The target is a DUF6878 domain-containing protein from Alphaproteobacteria.

Target sequence: MNGEDIHSRNKSAVFAALLEQGLTHVVVTFDGYGDSGQITEMEGRIADEPVELPDATVVLVDANCRKSSESLESAIETMIYDLLGESHGGWQDGEGAYGEFVFDVAKRTILLDLNERFIESAQSSHEF

Starting minibinder sequence: SNVIVMAFASFEEAREGVPEALDEFPERYLARVSRGDKEMEAPLDEDEVEEMKKEAIKMIDEFEKMVDPNLPDFIIVVLRKLPSN

All structures and binding outcomes described here come from computation, not from experimental measurement.

The first variant carries V5M. In the starting design, binder V5 lies in strand 1, rests against target A13, A16 and A17, and forms backbone hydrogen bonds with target T57 and V59. Predicted affinity decreases sharply, and the starting design remains the running best. The variant has no reliably modelled binding position, so its contacts are unknown. A likely explanation is that the alanine patch on the target helix leaves room for a compact valine but not for the longer methionine.

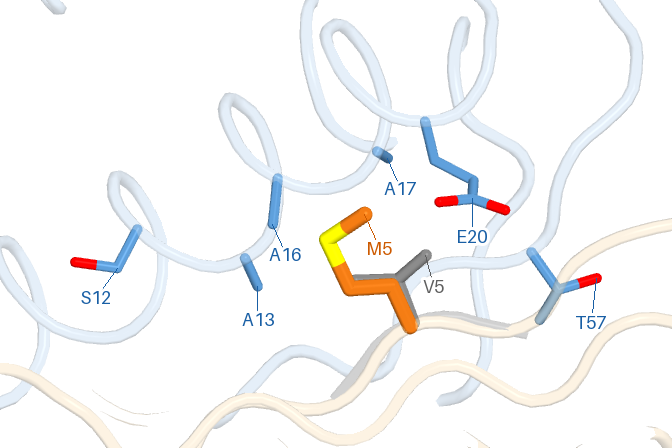
V5M is overlaid on the earlier pose near target A13, A16, A17 and T57, with the old side chain in gray, the new one in orange and target residues in blue. The close-ups each come from a single predicted structure, whose polar contacts are dashed; only those that persist from model to model count as bonds in the text.

The edit F8D changes a residue farther along strand 1, where the phenylalanine only grazes target R9 and K67. It is computed to be strongly unfavorable and is discarded. No dependable complex emerges, even though an aspartate might be expected to suit these basic neighbors. The ring's marginal contacts do not explain so large a loss, and it may instead help to support the binder's own fold.

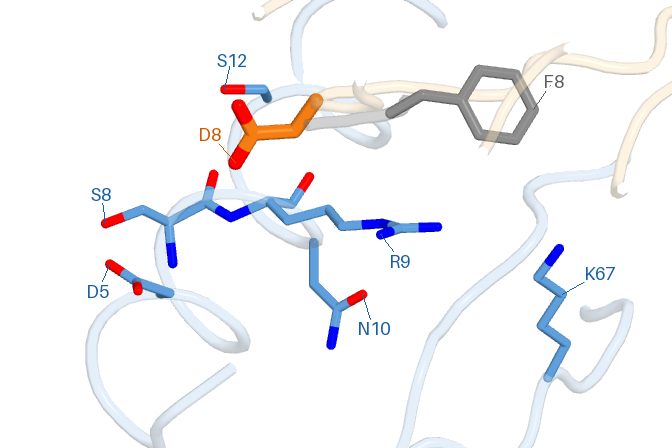
F8D is superimposed on the earlier pose, with target S8, R9, S12 and K67 drawn.

A9V/R32M combines a loop edit with one in strand 2. Binder A9 makes marginal contact with target R9, while binder R32 forms a salt bridge with target E20. The pair is predicted to diminish binding, and neither edit is kept. The variant cannot be placed on the target with confidence. Methionine has no charge with which to sustain the salt bridge, a plausible cost, but its effect cannot be separated from that of the added bulk at position 9.

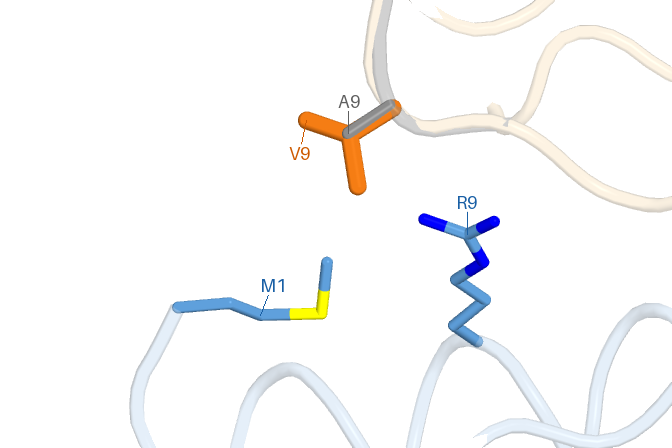
A9V appears on the earlier pose beside target M1 and R9.

In V5I/I76Y, both edits enlarge side chains facing the target helix. Binder V5 covers the alanine patch, and binder I76, in strand 4, lies against target S12 and A16. Predicted affinity decreases greatly, leaving the running best unchanged. The binding geometry becomes uncertain. Added volume could hold the binder's sheet away from the helix, although either edit or both could be responsible.

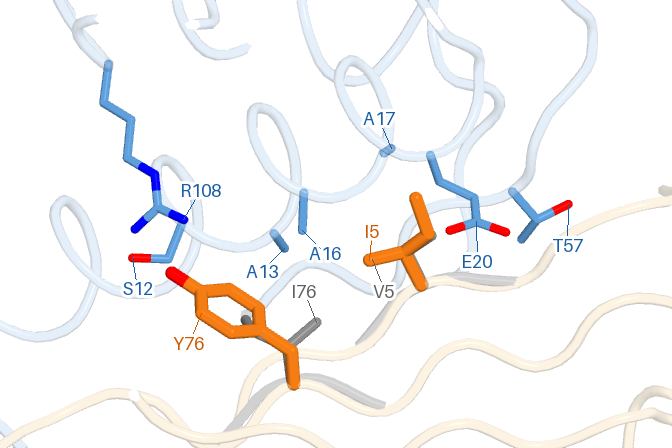
V5I/I76Y is laid over the earlier pose near target S12, A13, A16 and A17.

I4H/V5E places polar residues at adjacent positions of strand 1. Binder I4 contacts target T57, and V5 contributes both the alanine contacts and backbone pairing. This variant is computed to be highly unfavorable and is dropped. No trustworthy pose is available for it. Burying a glutamate against alanine methyl groups would strip water from its charge without supplying a partner, and the histidine may add a penalty of its own.

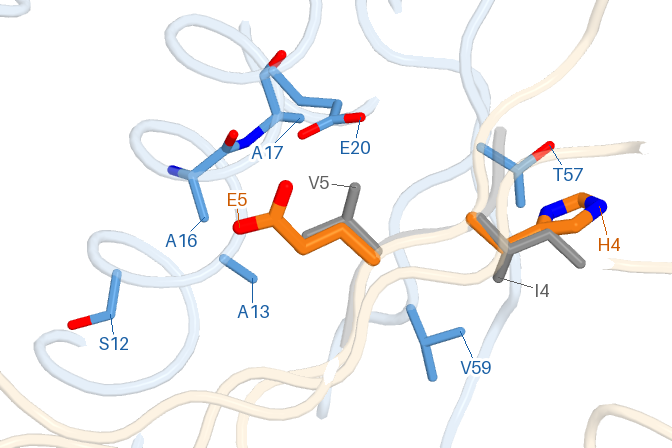
I4H/V5E is shown on the earlier pose with target A13, A16, A17, T57 and V59.

The single edit I4L exchanges the isoleucine that touches target T57 for its isomer. It is predicted to diminish binding severely, so I4 stays. The modelled binder no longer settles into a clear position. Because size and hydrophobicity are essentially preserved, shape is the probable cause. Isoleucine branches at the β-carbon, next to the backbone, which favors an extended strand, whereas leucine branches one carbon farther out.

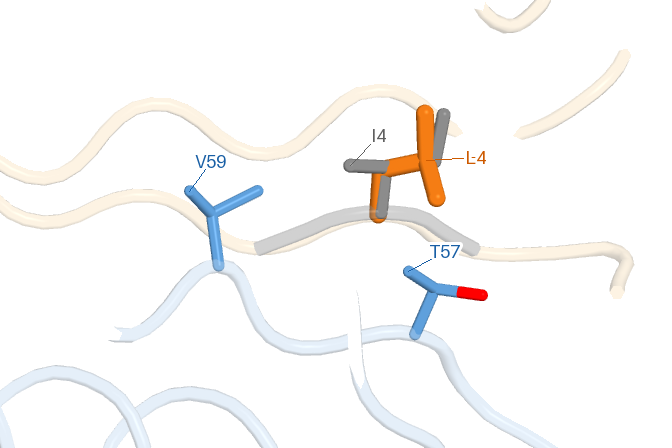
I4L is overlaid on the earlier pose next to target T57 and V59.

E24N/F25I alters the end of binder helix 1 and the loop after it. Binder E24 hydrogen-bonds to target S69, and binder F25 rests on target T57 and S69. A large decrease in predicted affinity follows, and both edits are set aside. The complex is too uncertain for new contacts to be assigned. The shorter asparagine may fail to reach S69, and isoleucine may cover less of the target strand than the ring does, but their contributions are not resolved.

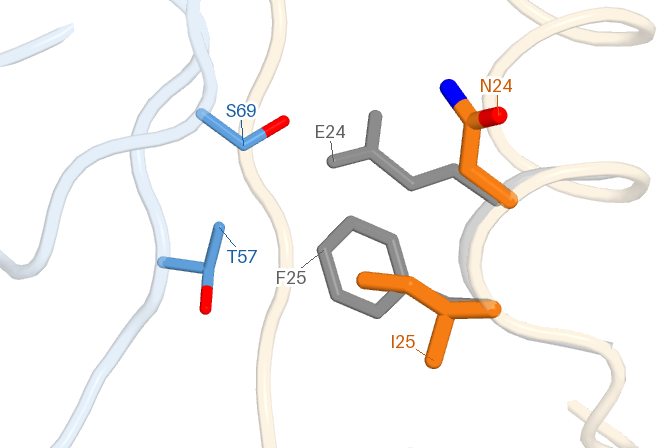
E24N/F25I is superimposed on the earlier pose alongside target T57 and S69.

I4L/F8D joins two edits already tested singly, replacing the binder isoleucine on target T57 and the phenylalanine near target R9 and K67. The combination is computed to be unfavorable, and the starting design is still the running best. Again there is no reliable pose. The loss is smaller than with either edit alone, which shows that the computed effects do not simply add, but no contacts are available to explain why.

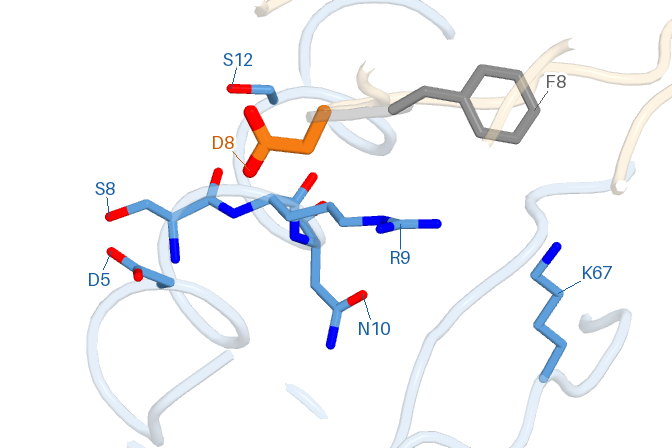
The F8D edit of I4L/F8D appears on the earlier pose near target R9 and K67.

V5F puts an aromatic ring in place of the binder valine that faces target A13, A16 and A17. Predicted affinity decreases steeply, and valine is retained. The variant's placement on the target is doubtful. As with methionine, hydrophobic character appears insufficient: backbone pairing probably holds this position so close to the target helix that a ring cannot fit without disturbing the paired strands.

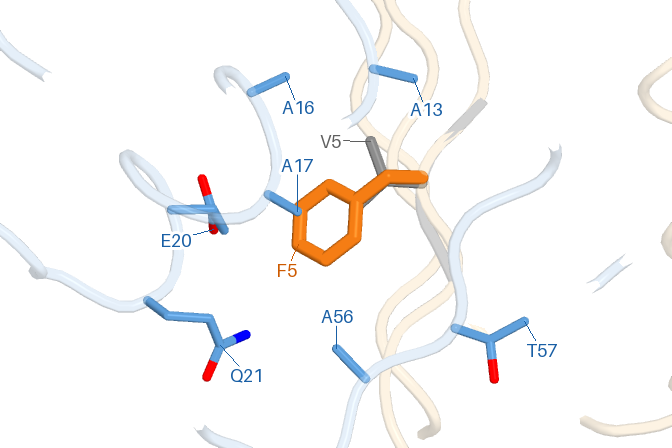
V5F is shown among target A13, A16, A17, E20, Q21 and T57.

I4V shortens the binder side chain that lies against target T57 by one carbon. The edit is predicted to boost binding, and this variant becomes the running best. V4 keeps the T57 contact, and binder A7 now also packs against target R9. Taken with I4L, the result suggests that position 4 benefits from β-branching, and that the smaller valine may let strand 1 sit more closely along the target.

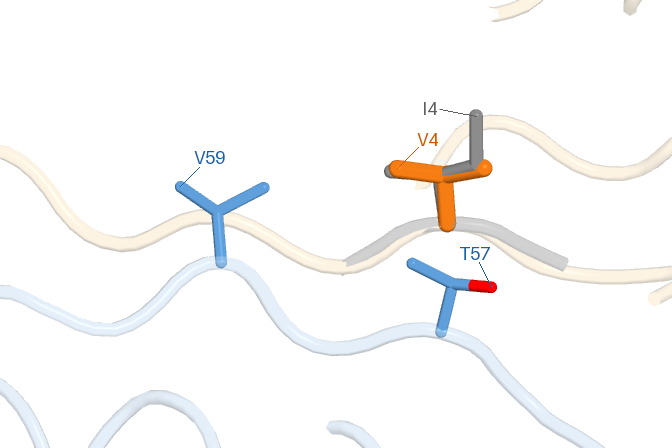
I4V is shown with target T57 and V59.

On the I4V background, V5K introduces a long, positively charged side chain where valine meets the target's alanine patch and pairs with T57 and V59. The change is computed to be very unfavorable and is not carried forward. It yields no credible binding mode. Lysine probably combines the excess length of methionine with the cost of burying a charge, and the nearby target E20 does not appear to compensate.

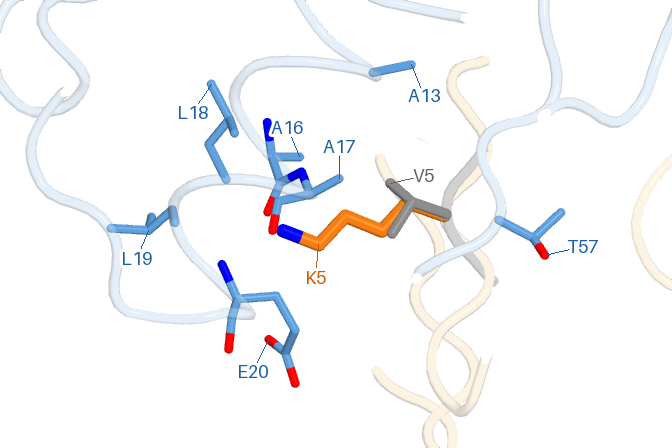
V5K is laid over the earlier pose near target A13, A16, A17 and E20.

S1R/E20L edits the binder's N-terminus and helix 1. Binder S1 touches target A56 and hydrogen-bonds to target T57, including its backbone, while binder E20 forms a salt bridge with target K67. Together the edits are predicted to diminish binding greatly, and neither is adopted. New contacts cannot be read from the uncertain complex. Leucine cannot pair with the lysine's charge, and arginine may not reproduce serine's short-range hydrogen bonds, so either could contribute.

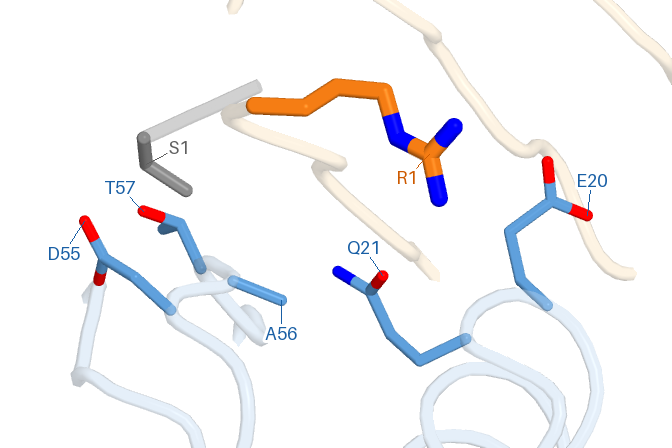
S1R is overlaid on the earlier pose beside target D55, A56 and T57.

M52R/F74D replaces two hydrophobic binder residues with charged ones. M52, in helix 2, has no consistent contact with the target, and the loop residue F74 lies against target S8 and R9 in the running best. Predicted affinity increases greatly, and both edits join I4V in the new running best. R52 likewise makes no lasting target contact, whereas D74 touches target S12 and hydrogen-bonds to it. Binder A7 gains a contact with S12, and binder V3 loses one with target E20. A small acidic residue plausibly suits this polar stretch of helix better than a phenyl ring, but no variant isolates F74D, and an indirect contribution from M52R remains possible.

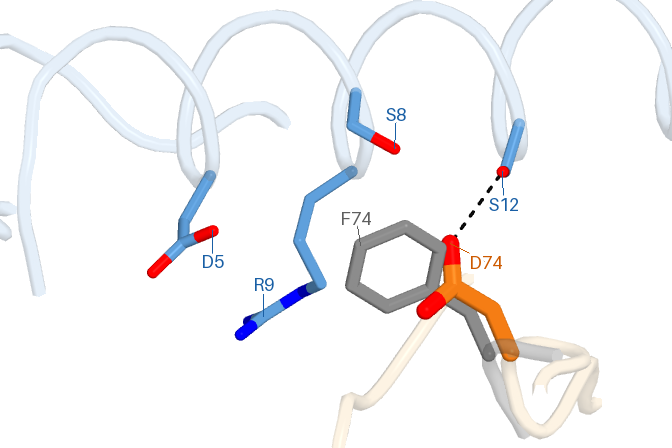
F74D is shown with target D5, S8, R9 and S12.

V78P falls in binder strand 4, where the valine leans on target E20. The edit is computed to be strongly unfavorable, so V78 is kept. The binder has no well-defined position on the target afterward. Proline lacks a backbone amide hydrogen and restricts backbone geometry, so it probably distorts the strand that also presents I76 and R80 to the target helix.

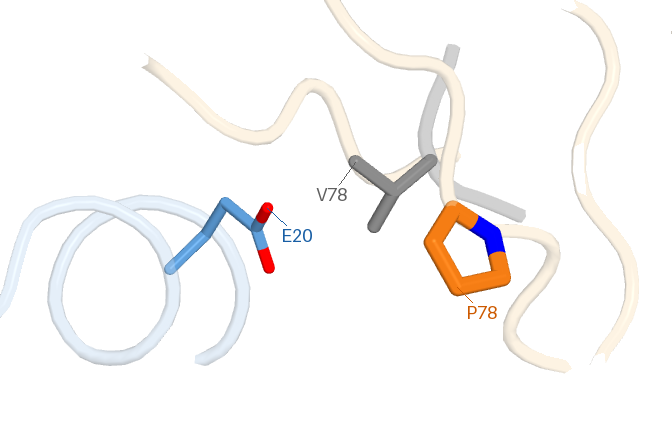
V78P is superimposed on the earlier pose next to target E20.

In the same strand, I76L moves the branch point of the side chain that contacts target S12 and A16. Predicted affinity decreases sharply, and the running best stands. L76 still touches both residues, and binder R80 gains a hydrogen bond to the backbone of target E20, but binder A7 loses its contact with S12. These modest changes do not fully explain the size of the loss. As at position 4, a β-branched residue may better maintain the strand and its fit to the target.

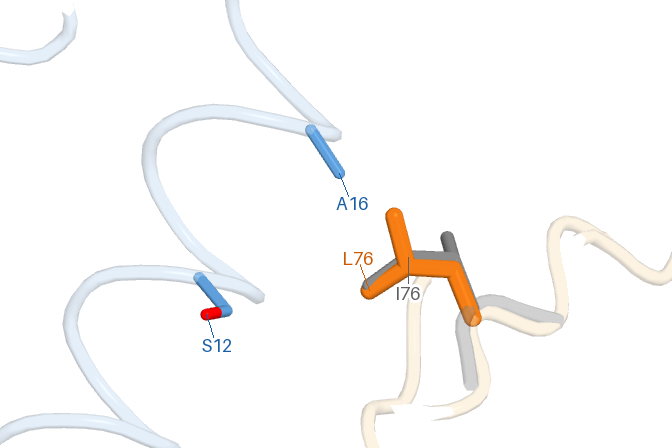
I76L is drawn against target S12 and A16.

F8Y adds a hydroxyl to the strand 1 ring that lightly brushes target R9 and K67. Predicted affinity is essentially unchanged, and the running best keeps F8. Tyrosine makes the same marginal contacts. The contrast with F8D suggests that an aromatic ring, or at least its bulk, matters at this position, while the hydroxyl finds no useful partner.

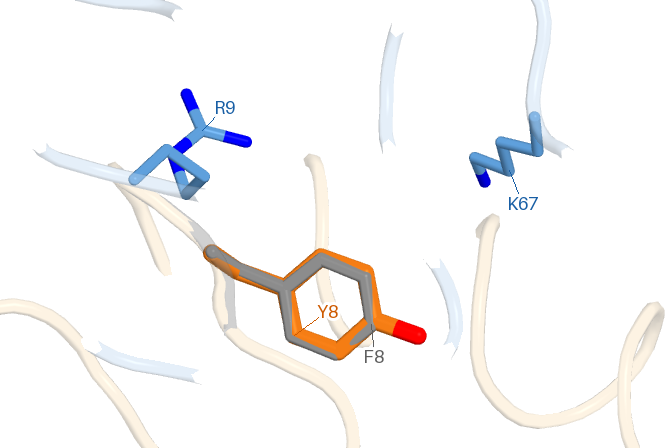
F8Y is shown near target R9 and K67.

D74E lengthens the acidic binder loop residue that touches and hydrogen-bonds to target S12. The edit is computed to be roughly neutral, so D74 stays. E74 hydrogen-bonds to both target S8 and S12, and binder R80 gains a hydrogen bond to the backbone of target E20. Meanwhile, binder S1 loses its bond to the target T57 backbone, and binder A7 loses its contact with S12. The gains and losses may offset each other, and the loop appears to accept either acid.

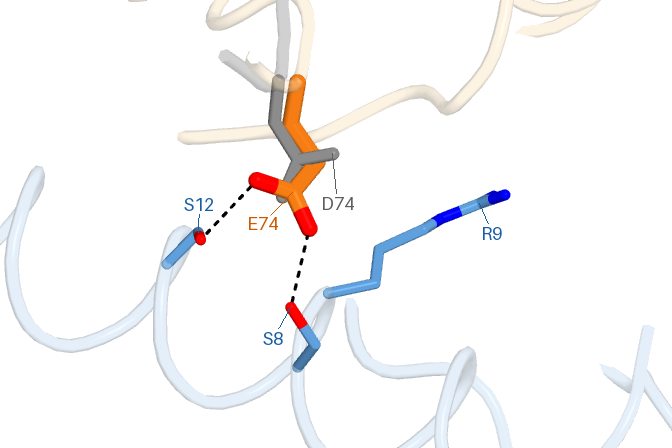
D74E appears with target S8, R9 and S12.

A9Y places a large aromatic residue in the loop after binder strand 1, where alanine only just reaches target R9. It is predicted to diminish binding and is not retained. Y9 lies against target M1, D5 and R9 and hydrogen-bonds to the D5 backbone, so the added contacts do not account for the outcome. Bulk here may strain the loop or shift the neighboring strand, which would also be consistent with A9V/R32M.

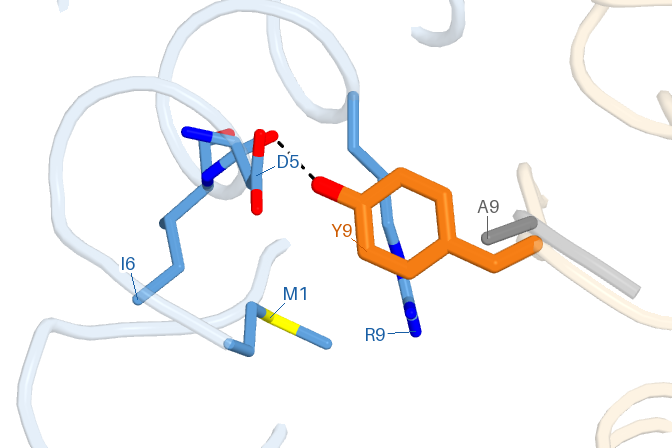
A9Y is shown with target M1, D5, I6 and R9.

The best design overall is I4V/M52R/F74D. Its predicted affinity is much higher than that of the starting design, and its interface is modelled with confidence.

Final minibinder sequence: SNVVVMAFASFEEAREGVPEALDEFPERYLARVSRGDKEMEAPLDEDEVEERKKEAIKMIDEFEKMVDPNLPDDIIVVLRKLPSN

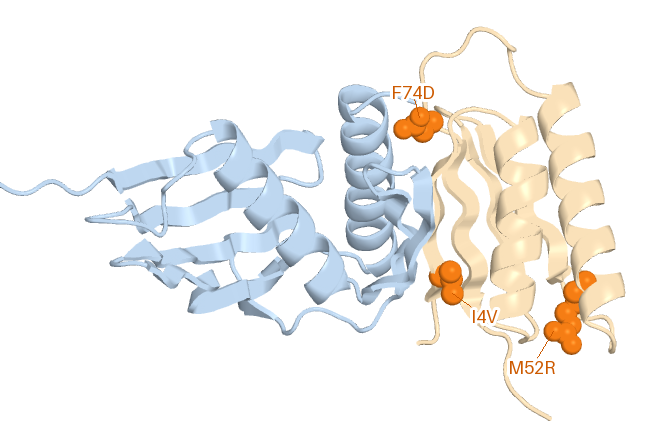
The whole final complex is shown with the target in pale blue, the binder in pale orange and the side chains of I4V/M52R/F74D as orange spheres.

For this target, the predictions favor a binder whose first strand pairs with the target's strand while presenting small side chains to the adjacent helix. Binder V3 and V5 supply the backbone pairing to target T57 and V59, M6 rests on V59, and A7 fits against target S12 and A13 while making a backbone hydrogen bond with target R9. Compact β-branched residues are preferred: valine at position 4, valine at position 5 over the alanine patch, and isoleucine at position 76, with V78 continuing strand 4 past target E20.

Around this center, the predictions favor an aromatic residue at binder position 8, alanine at position 9, and either aspartate or glutamate at position 74, both tested only alongside R52. The best design also keeps salt bridges from binder E13 to target R9, from binder E20 to target K67, and from binder R32 and R80 to target E20, together with the contacts of binder S1, E24 and F25 around target T57 and S69. None of these retained residues is tested individually.

The changes to avoid, according to the predictions, are larger or charged residues at binder position 5, leucine at 4 or 76, aspartate at 8, a bulky ring at 9 and proline at 78. At this site, side-chain shape appears to be a better guide to predicted affinity than either chemical similarity or additional contacts.